User: How does a helix grip a surface where greasy side chains lie among charged ones? The target is the disulfide bond formation protein DsbA from Alphaproteobacteria.

Target sequence: MIEYSSLTCPHCRQFHTEILPKIKKNYIDTGKVKLIYRDFPFDQLGLLATVMARCAPLKRYFGFIDVLFQKQADWSRSQDPFGELSRIGKLGGLNPSDFDACLKNQELIDGLVEKRLEGQKKFDVNATPTFIIDGDHKIVGSQPYEEFEKVFSQKAK

Starting minibinder, 85 residues: DDDDLEELFPIDEIEREYRRLTSGLRRKVRLFFLRVRMTILEYKYKERDDDDDDERRREIRRRAREARRSFRELMREIREWRRRQ

In silico complex, binder last:
């Protein structure tokens, strides 16, 4: 299953905190489903948060994604969202000077935006979260767990 | 050609003063640069797509208007900072 997701999207947070744990237990950890997470930054703050997570070594990336969703309201609604992201990065081992250097890496930034635009065109993604299952089934939004289970059960057969 | 959108946002002046800005203003400048780059790439993808995707074109125009508004607000703050120097 491919997930197109934005770190500033409340429905993406809901999926990751409330629905994904059930899918992980029953389908991902059991080897029945592979989750492929695709960055889909559609605003500057979402792009900033994505750069922070991608600036870290690959092994830390999903750890940062989890924390950023868990604390989404805290950093995204802050009077200083950049400062909150920098603090989260620092606690996760990304010092502010490394984060600053990453923001000057135009190839990284362009790649993230271009991958979003390519995914948007390829699968007609117009909202987040959007899920592509086996390349041909699309789920739009943070649907109830049962909607994912229906699709996974069909594809298993 | 591909850099035409950068002429709409004369960011050279901001970059020349960047190191002298307060940390708060530098952060706003970085957020603005991200918005500008997203807008440029969205325009490039629009030009490569000659389909009837009017909804995507409207979204790109909306993002361009937001970038222009953000630039005006940022320049206002930088000019106010200059007056205090």
């Amino acid at each position: 299953m491919i997930e197109y997701s934005s770190l500033t999207c409340p429905h993406c947070r809901q999926f990751h905190t409330e629905i994904l744990p059930k899918i992980k237990k029953n389908y991902i950890d059991t080897g029945k489903v592979k989750l492929i997470y695709r960055d889909f930054p559609f605003d500057q703050l979402g792009l900033l948060a994505t750069v922070m997570a991608r600036c870290a070594p690959l092994k830390r990336y999903f750890g940062f994604i989890d924390v950023l969703f868990q604390k989404q309201a805290d950093w995204s609604r802050s009077q200083d969202p950049f400062g909150e992201l920098s603090r989260i990065g620092k606690l996760g081992g990304l010092n502010p000077s490394d984060f600053d250097a990453c923001l000057k890496n135009q190839e990284l930034i362009d790649g993230l935006v271009e991958k979003r635009l390519e995914g948007q065109k390829k699968f007609d993604v117009n909202a987040t979260p959007t899920f592509i299952i086996d390349g041909d089934h699309k789920i739009v939004g943070s649907q109830p767990y049962e909607e994912f289970e229906k699709v996974f059960s069909q594809k298993a057969k | 050609d591909d850099d035409d959108l950068e002429e709409l946002f004369p960011i050279d002046e901001i970059e020349r003063e960047y190191r002298r800005l307060t940390s708060g203003l530098r952060r706003k400048v970085r957020l603005f640069f991200l918005r500008v780059r997203m807008t440029i790439l969205e325009y490039k993808y629009k030009e490569r797509d000659d389909d009837d995707d009017d909804e995507r074109r409207r979204e790109i125009r909306r993002r361009a208007r937001e970038a222009r508004r953000s630039f005006r607000e940022l320049m206002r703050e930088i000019r106010e900072w200059r007056r205090r120097q």

Model: It has to cover nonpolar patches without stranding charges away from water. Here the binder's third helix lies across the target's L47, L48, F82, I109 and V113, with D80, D110 and R116 nearby. All structures and outcomes here are computed predictions, untested by experiment. Each step mutates the best design so far, the incumbent.

User: I'm worried L41K+R63K might wreck binding. Should I be?

Model: Yes, binding is predicted to worsen sharply. Binder L41 rests against target D110 and V113, while R63, on the fourth helix, hydrogen bonds to the backbone of target F42. The variant has no reliable placement. Lysine may suit the valine poorly, but neither mutation is isolated.

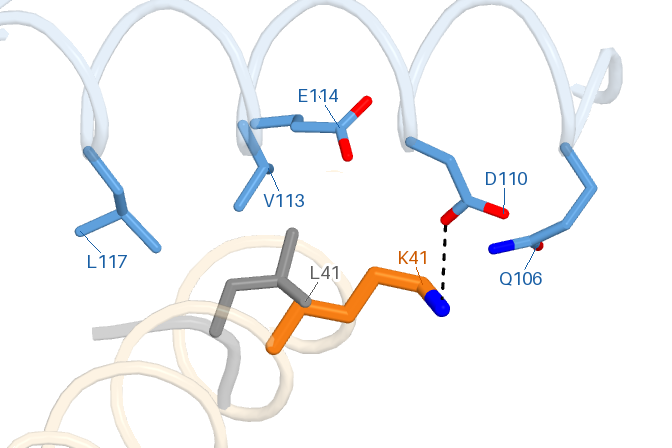
L41K beside target D110, V113 and L117, with the old side chain gray, the new one orange and target residues blue. Dashes in these pictures mark polar contacts in a single prediction; a bond that most other predictions lack is treated as absent in the text.

User: Is R35T a gain-of-affinity mutation?

Model: No, predicted affinity falls steeply. Binder R35 lies against target Q44 and hydrogen bonds to it; with threonine, docking becomes uncertain. A short, branched side chain may not reach Q44, and it favors helices less.

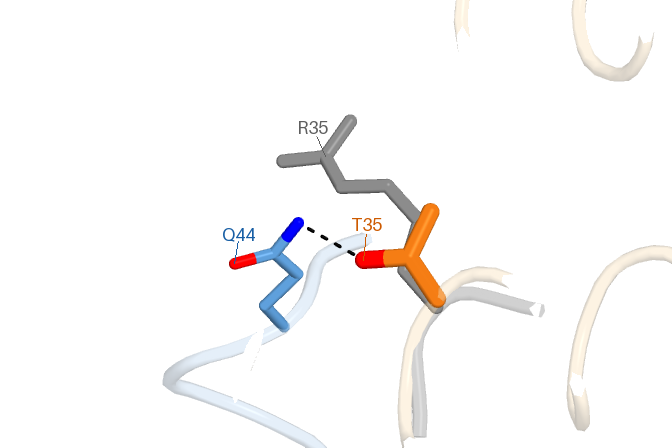
R35T beside target Q44.

User: Any binding benefit from R30K+E42R?

Model: None, it's a large predicted liability. Binder R30 touches target F82, L103 and K104 and pairs with D100. Binder E42 pairs with target R116 and touches L117. No convincing complex remains. Arginine facing R116 could repel, though either mutation may be responsible.

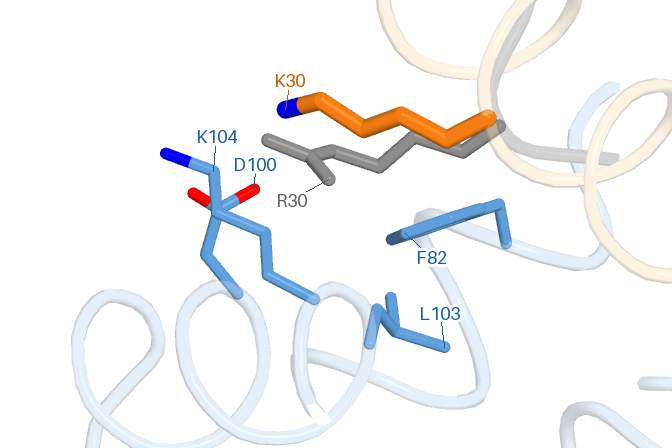
R30K, overlaid on the earlier pose, near target F82, D100, L103 and K104.

User: Is the L31F+R63T variant a stronger binder?

Model: No, it's predicted to be much weaker. Binder L31 nestles against target Q44 and L48, and the variant finds no dependable fit. Phenylalanine might crowd that spot, or threonine might forfeit R63's backbone hydrogen bond.

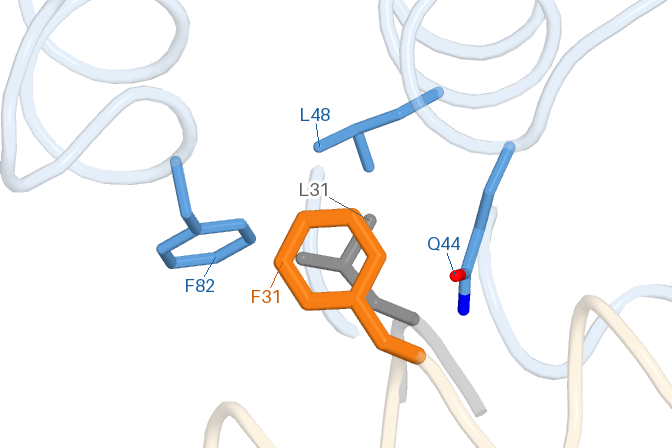
L31F near target Q44, L48 and F82.

User: Is R63A an upgrade over the incumbent?

Model: No, it's a predicted sideways move, so the starting design stays. Alanine makes no lasting contact, giving up the hydrogen bond to target F42 but also removing a positive charge near target R116. Those effects may cancel.

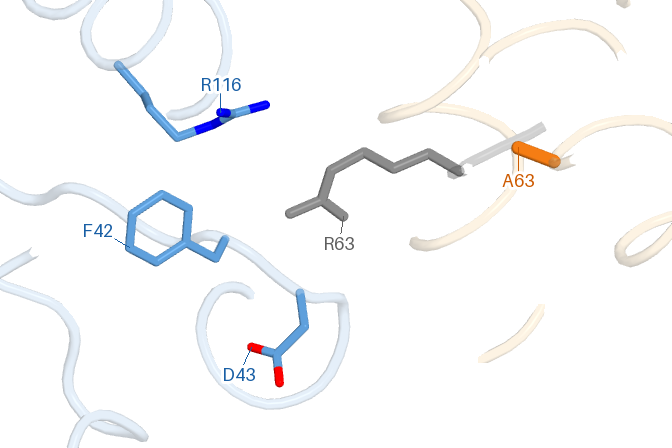
R63A near target F42, D43 and R116.

User: Does R27H make this a better or a worse binder?

Model: A better one, by prediction, and it becomes the incumbent. Binder R27 forms a salt bridge with D80, in a target loop, and touches F82. Histidine hydrogen bonds to D80 and lies against both, suggesting that a compact polar ring fits well here. Binder L31 also gains contact with target L45, and M38 with Q44, while binder R30 no longer sits close to the like-charged target K104.

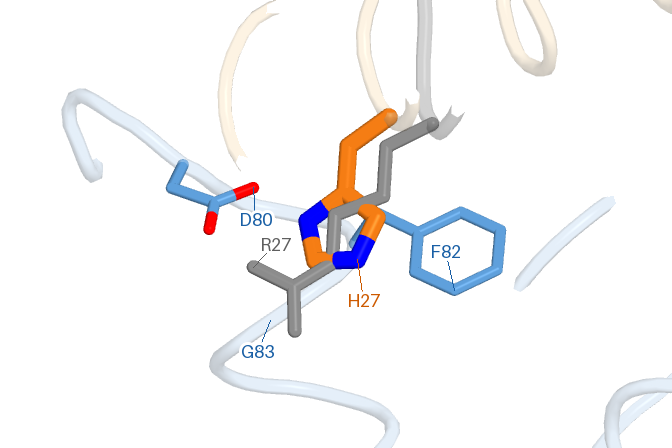
R27H beside target D80, F82 and G83.

User: Should I worry that R30Q might spoil binding?

Model: No, it's expected to enhance it, and it carries forward. Glutamine keeps the contact with target F82 but gives up arginine's contact with L103 and salt bridge to D100. Those losses don't explain the gain; perhaps a neutral side chain is cheaper to shield from water beside F82.

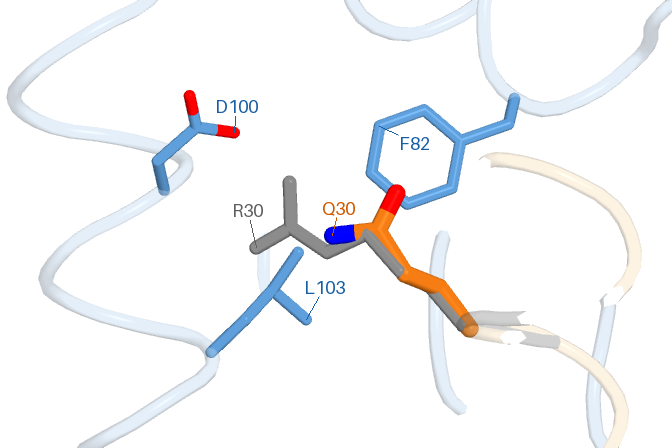
R30Q near target F82, D100 and L103.

User: Does H27N gain affinity?

Model: No, computed affinity drops greatly. Asparagine still hydrogen bonds to target D80 and touches F82, but loses histidine's packing against D80. Binder R35 also loses its hydrogen bond to target Q44. Hydrogen bonding to D80 alone seems insufficient.

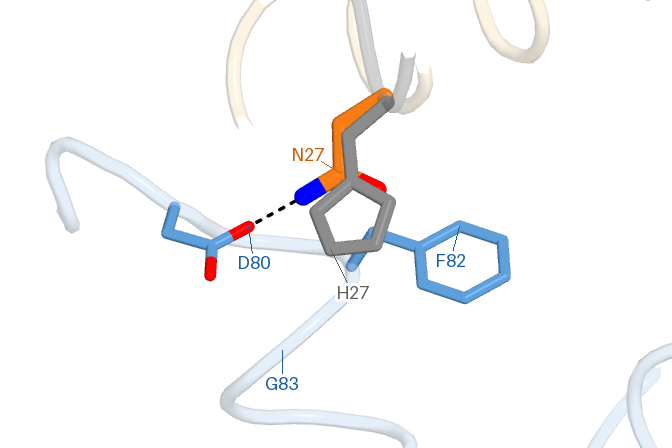
H27N beside target D80, F82 and G83.

User: Any benefit from L34E?

Model: None, the predicted harm is severe. Binder L34 sits against target L48 and I109, and with glutamate the binder has no settled position. Burying a carboxylate among hydrocarbons probably costs too much.

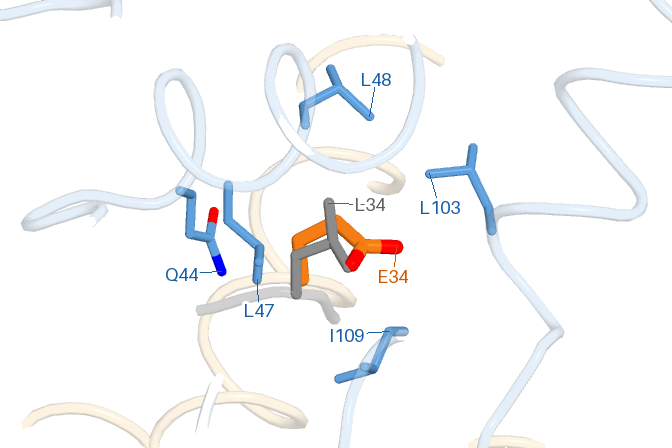
L34E among target L47, L48, L103 and I109.

User: Is the E42Y variant stronger?

Model: No, it's modelled as far weaker. Binder E42 pairs with target R116 and touches L117; the tyrosine variant cannot be placed with confidence. Both replacements tried here remove the negative charge, which suggests the salt bridge matters.

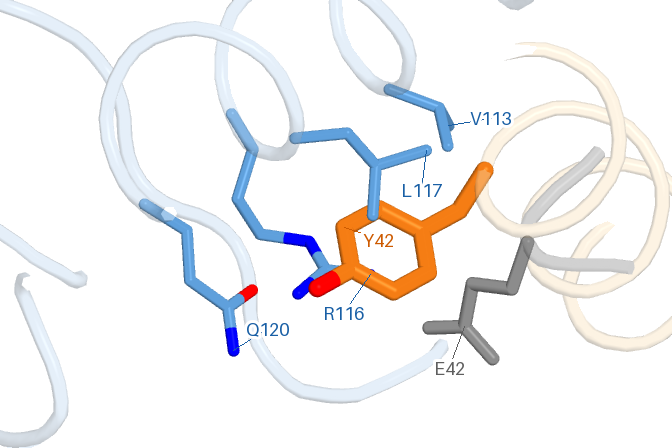
E42Y, overlaid on the earlier pose, near target V113, R116 and L117.

User: Is R35Q+Y45R an upgrade over the incumbent?

Model: Yes, a predicted upgrade, and both carry forward. Binder Q35 still lies against target Q44, without the hydrogen bond, so threonine's trouble may have been length or shape. Binder R45 keeps tyrosine's contacts with target L117 and E118, drops K121, and adds a salt bridge to E114. Meanwhile, binder R37 loses contact with target Q106, and E42 with L117. Arginine plausibly suits this acidic stretch, but neither mutation can be credited alone.

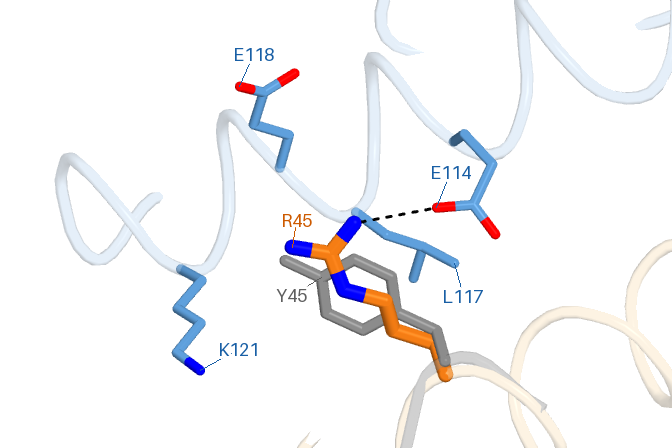
Y45R beside target E114, L117, E118 and K121.

User: Does D2E+R82L give a better or a worse binder?

Model: A much worse one, in the prediction. Neither binder D2, on the first helix, nor R82, on the fourth, has a persistent contact with the target, yet docking becomes unreliable. The contacts don't explain this.

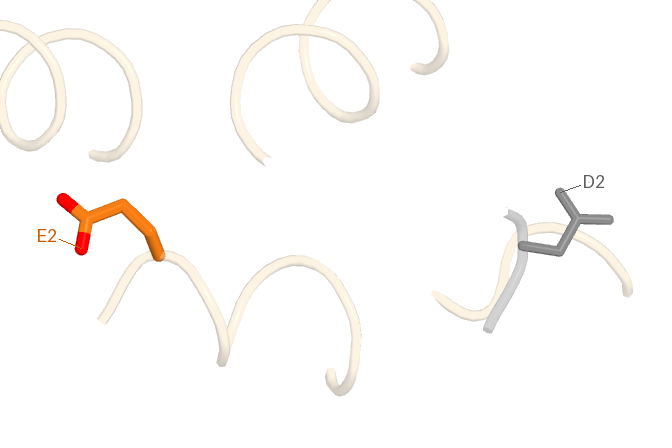
D2E, overlaid on the earlier pose, with no target residue close enough to draw.

User: Might R63A wreck binding in the current incumbent?

Model: Yes, predicted binding worsens drastically. Binder R63 still hydrogen bonds to the target's F42 backbone, near R116, and alanine now leaves no trustworthy pose. The same mutation was neutral in the starting design, so its effect appears to depend on the surrounding sequence, in a way these contacts don't reveal.

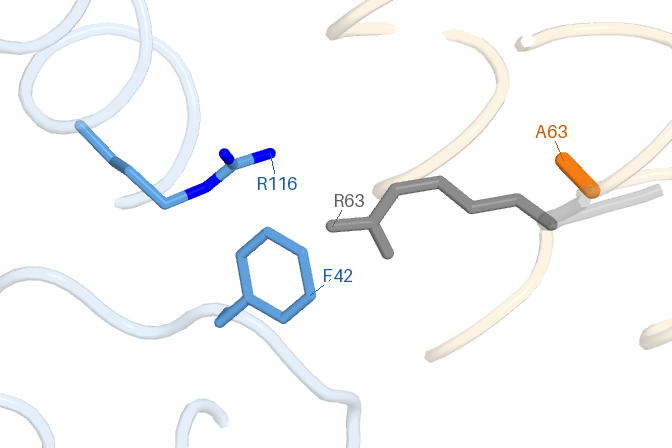
R63A, overlaid on the earlier pose, near target F42 and R116.

User: Is L41Y a gain-of-affinity mutation?

Model: No, expected affinity is far lower. Leucine fits against target D110 and V113, whereas tyrosine yields no clear binding arrangement. Together with the earlier lysine variant, this hints at a preference for a modest aliphatic side chain.

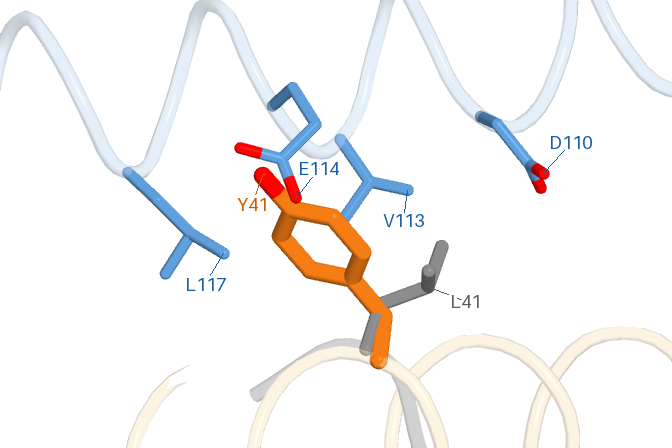
L41Y near target D110, V113, E114 and L117.

User: Any binding benefit from R48Y?

Model: None, it's a major predicted setback. Binder R48 forms a salt bridge with target E114, whereas tyrosine only grazes target K121. Binder R45 loses its own bridge to E114 too, so the arginines may support each other.

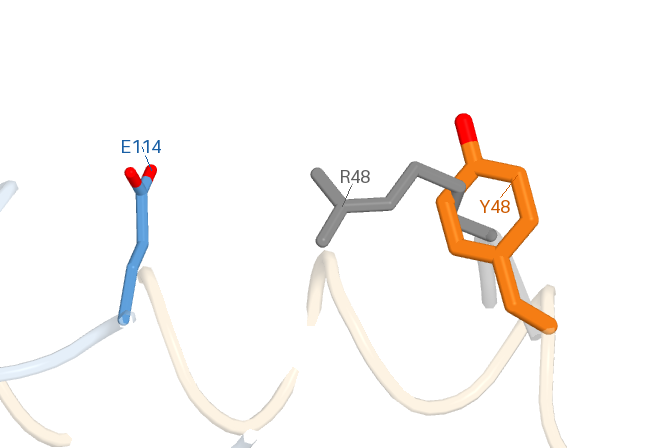
R48Y near target E114.

User: Which design comes out best?

Model: The one carrying R27H+R30Q+R35Q+Y45R. It has a confidently modelled interface and is predicted to bind far better than the start.

Final sequence: DDDDLEELFPIDEIEREYRRLTSGLRHKVQLFFLQVRMTILEYKRKERDDDDDDERRREIRRRAREARRSFRELMREIREWRRRQ

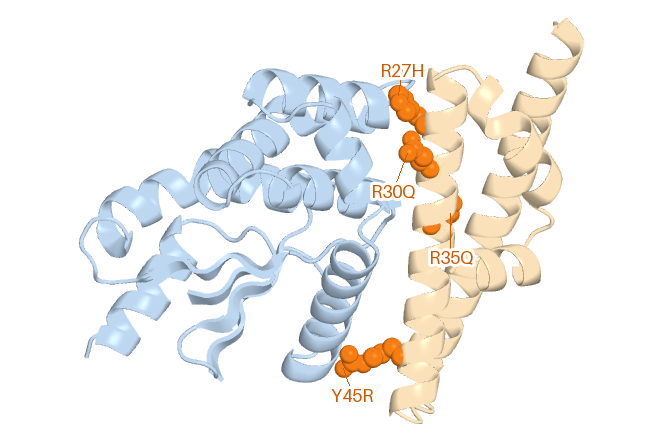
The final complex, target pale blue and binder pale orange, with side chains that differ from the start as orange spheres.

User: What does this target want from a binder?

Model: The predictions favor an aliphatic core along the third helix: binder L31 on target L45 and L48, L34 on L48 and I109, M38 on L47, and L41 on V113. At one end, they favor histidine at binder position 27, against target D80 and F82, and glutamine at 30. Binder position 35 accommodates a long polar side chain against target Q44.

Toward the other end, they favor matched charges: binder R37 with target D110, E42 with R116, R45 and R48 with E114, and D49 with K121. M38, R37 and D49 are never varied, so their roles rest on contacts alone. Binder R63 is worth keeping in this sequence, where it reaches the target's F42 backbone.

They disfavor charge or bulky rings in the core, asparagine at 27, threonine at 35, and giving up the charges at 42 or 48. Even mutations away from the interface cannot be assumed harmless.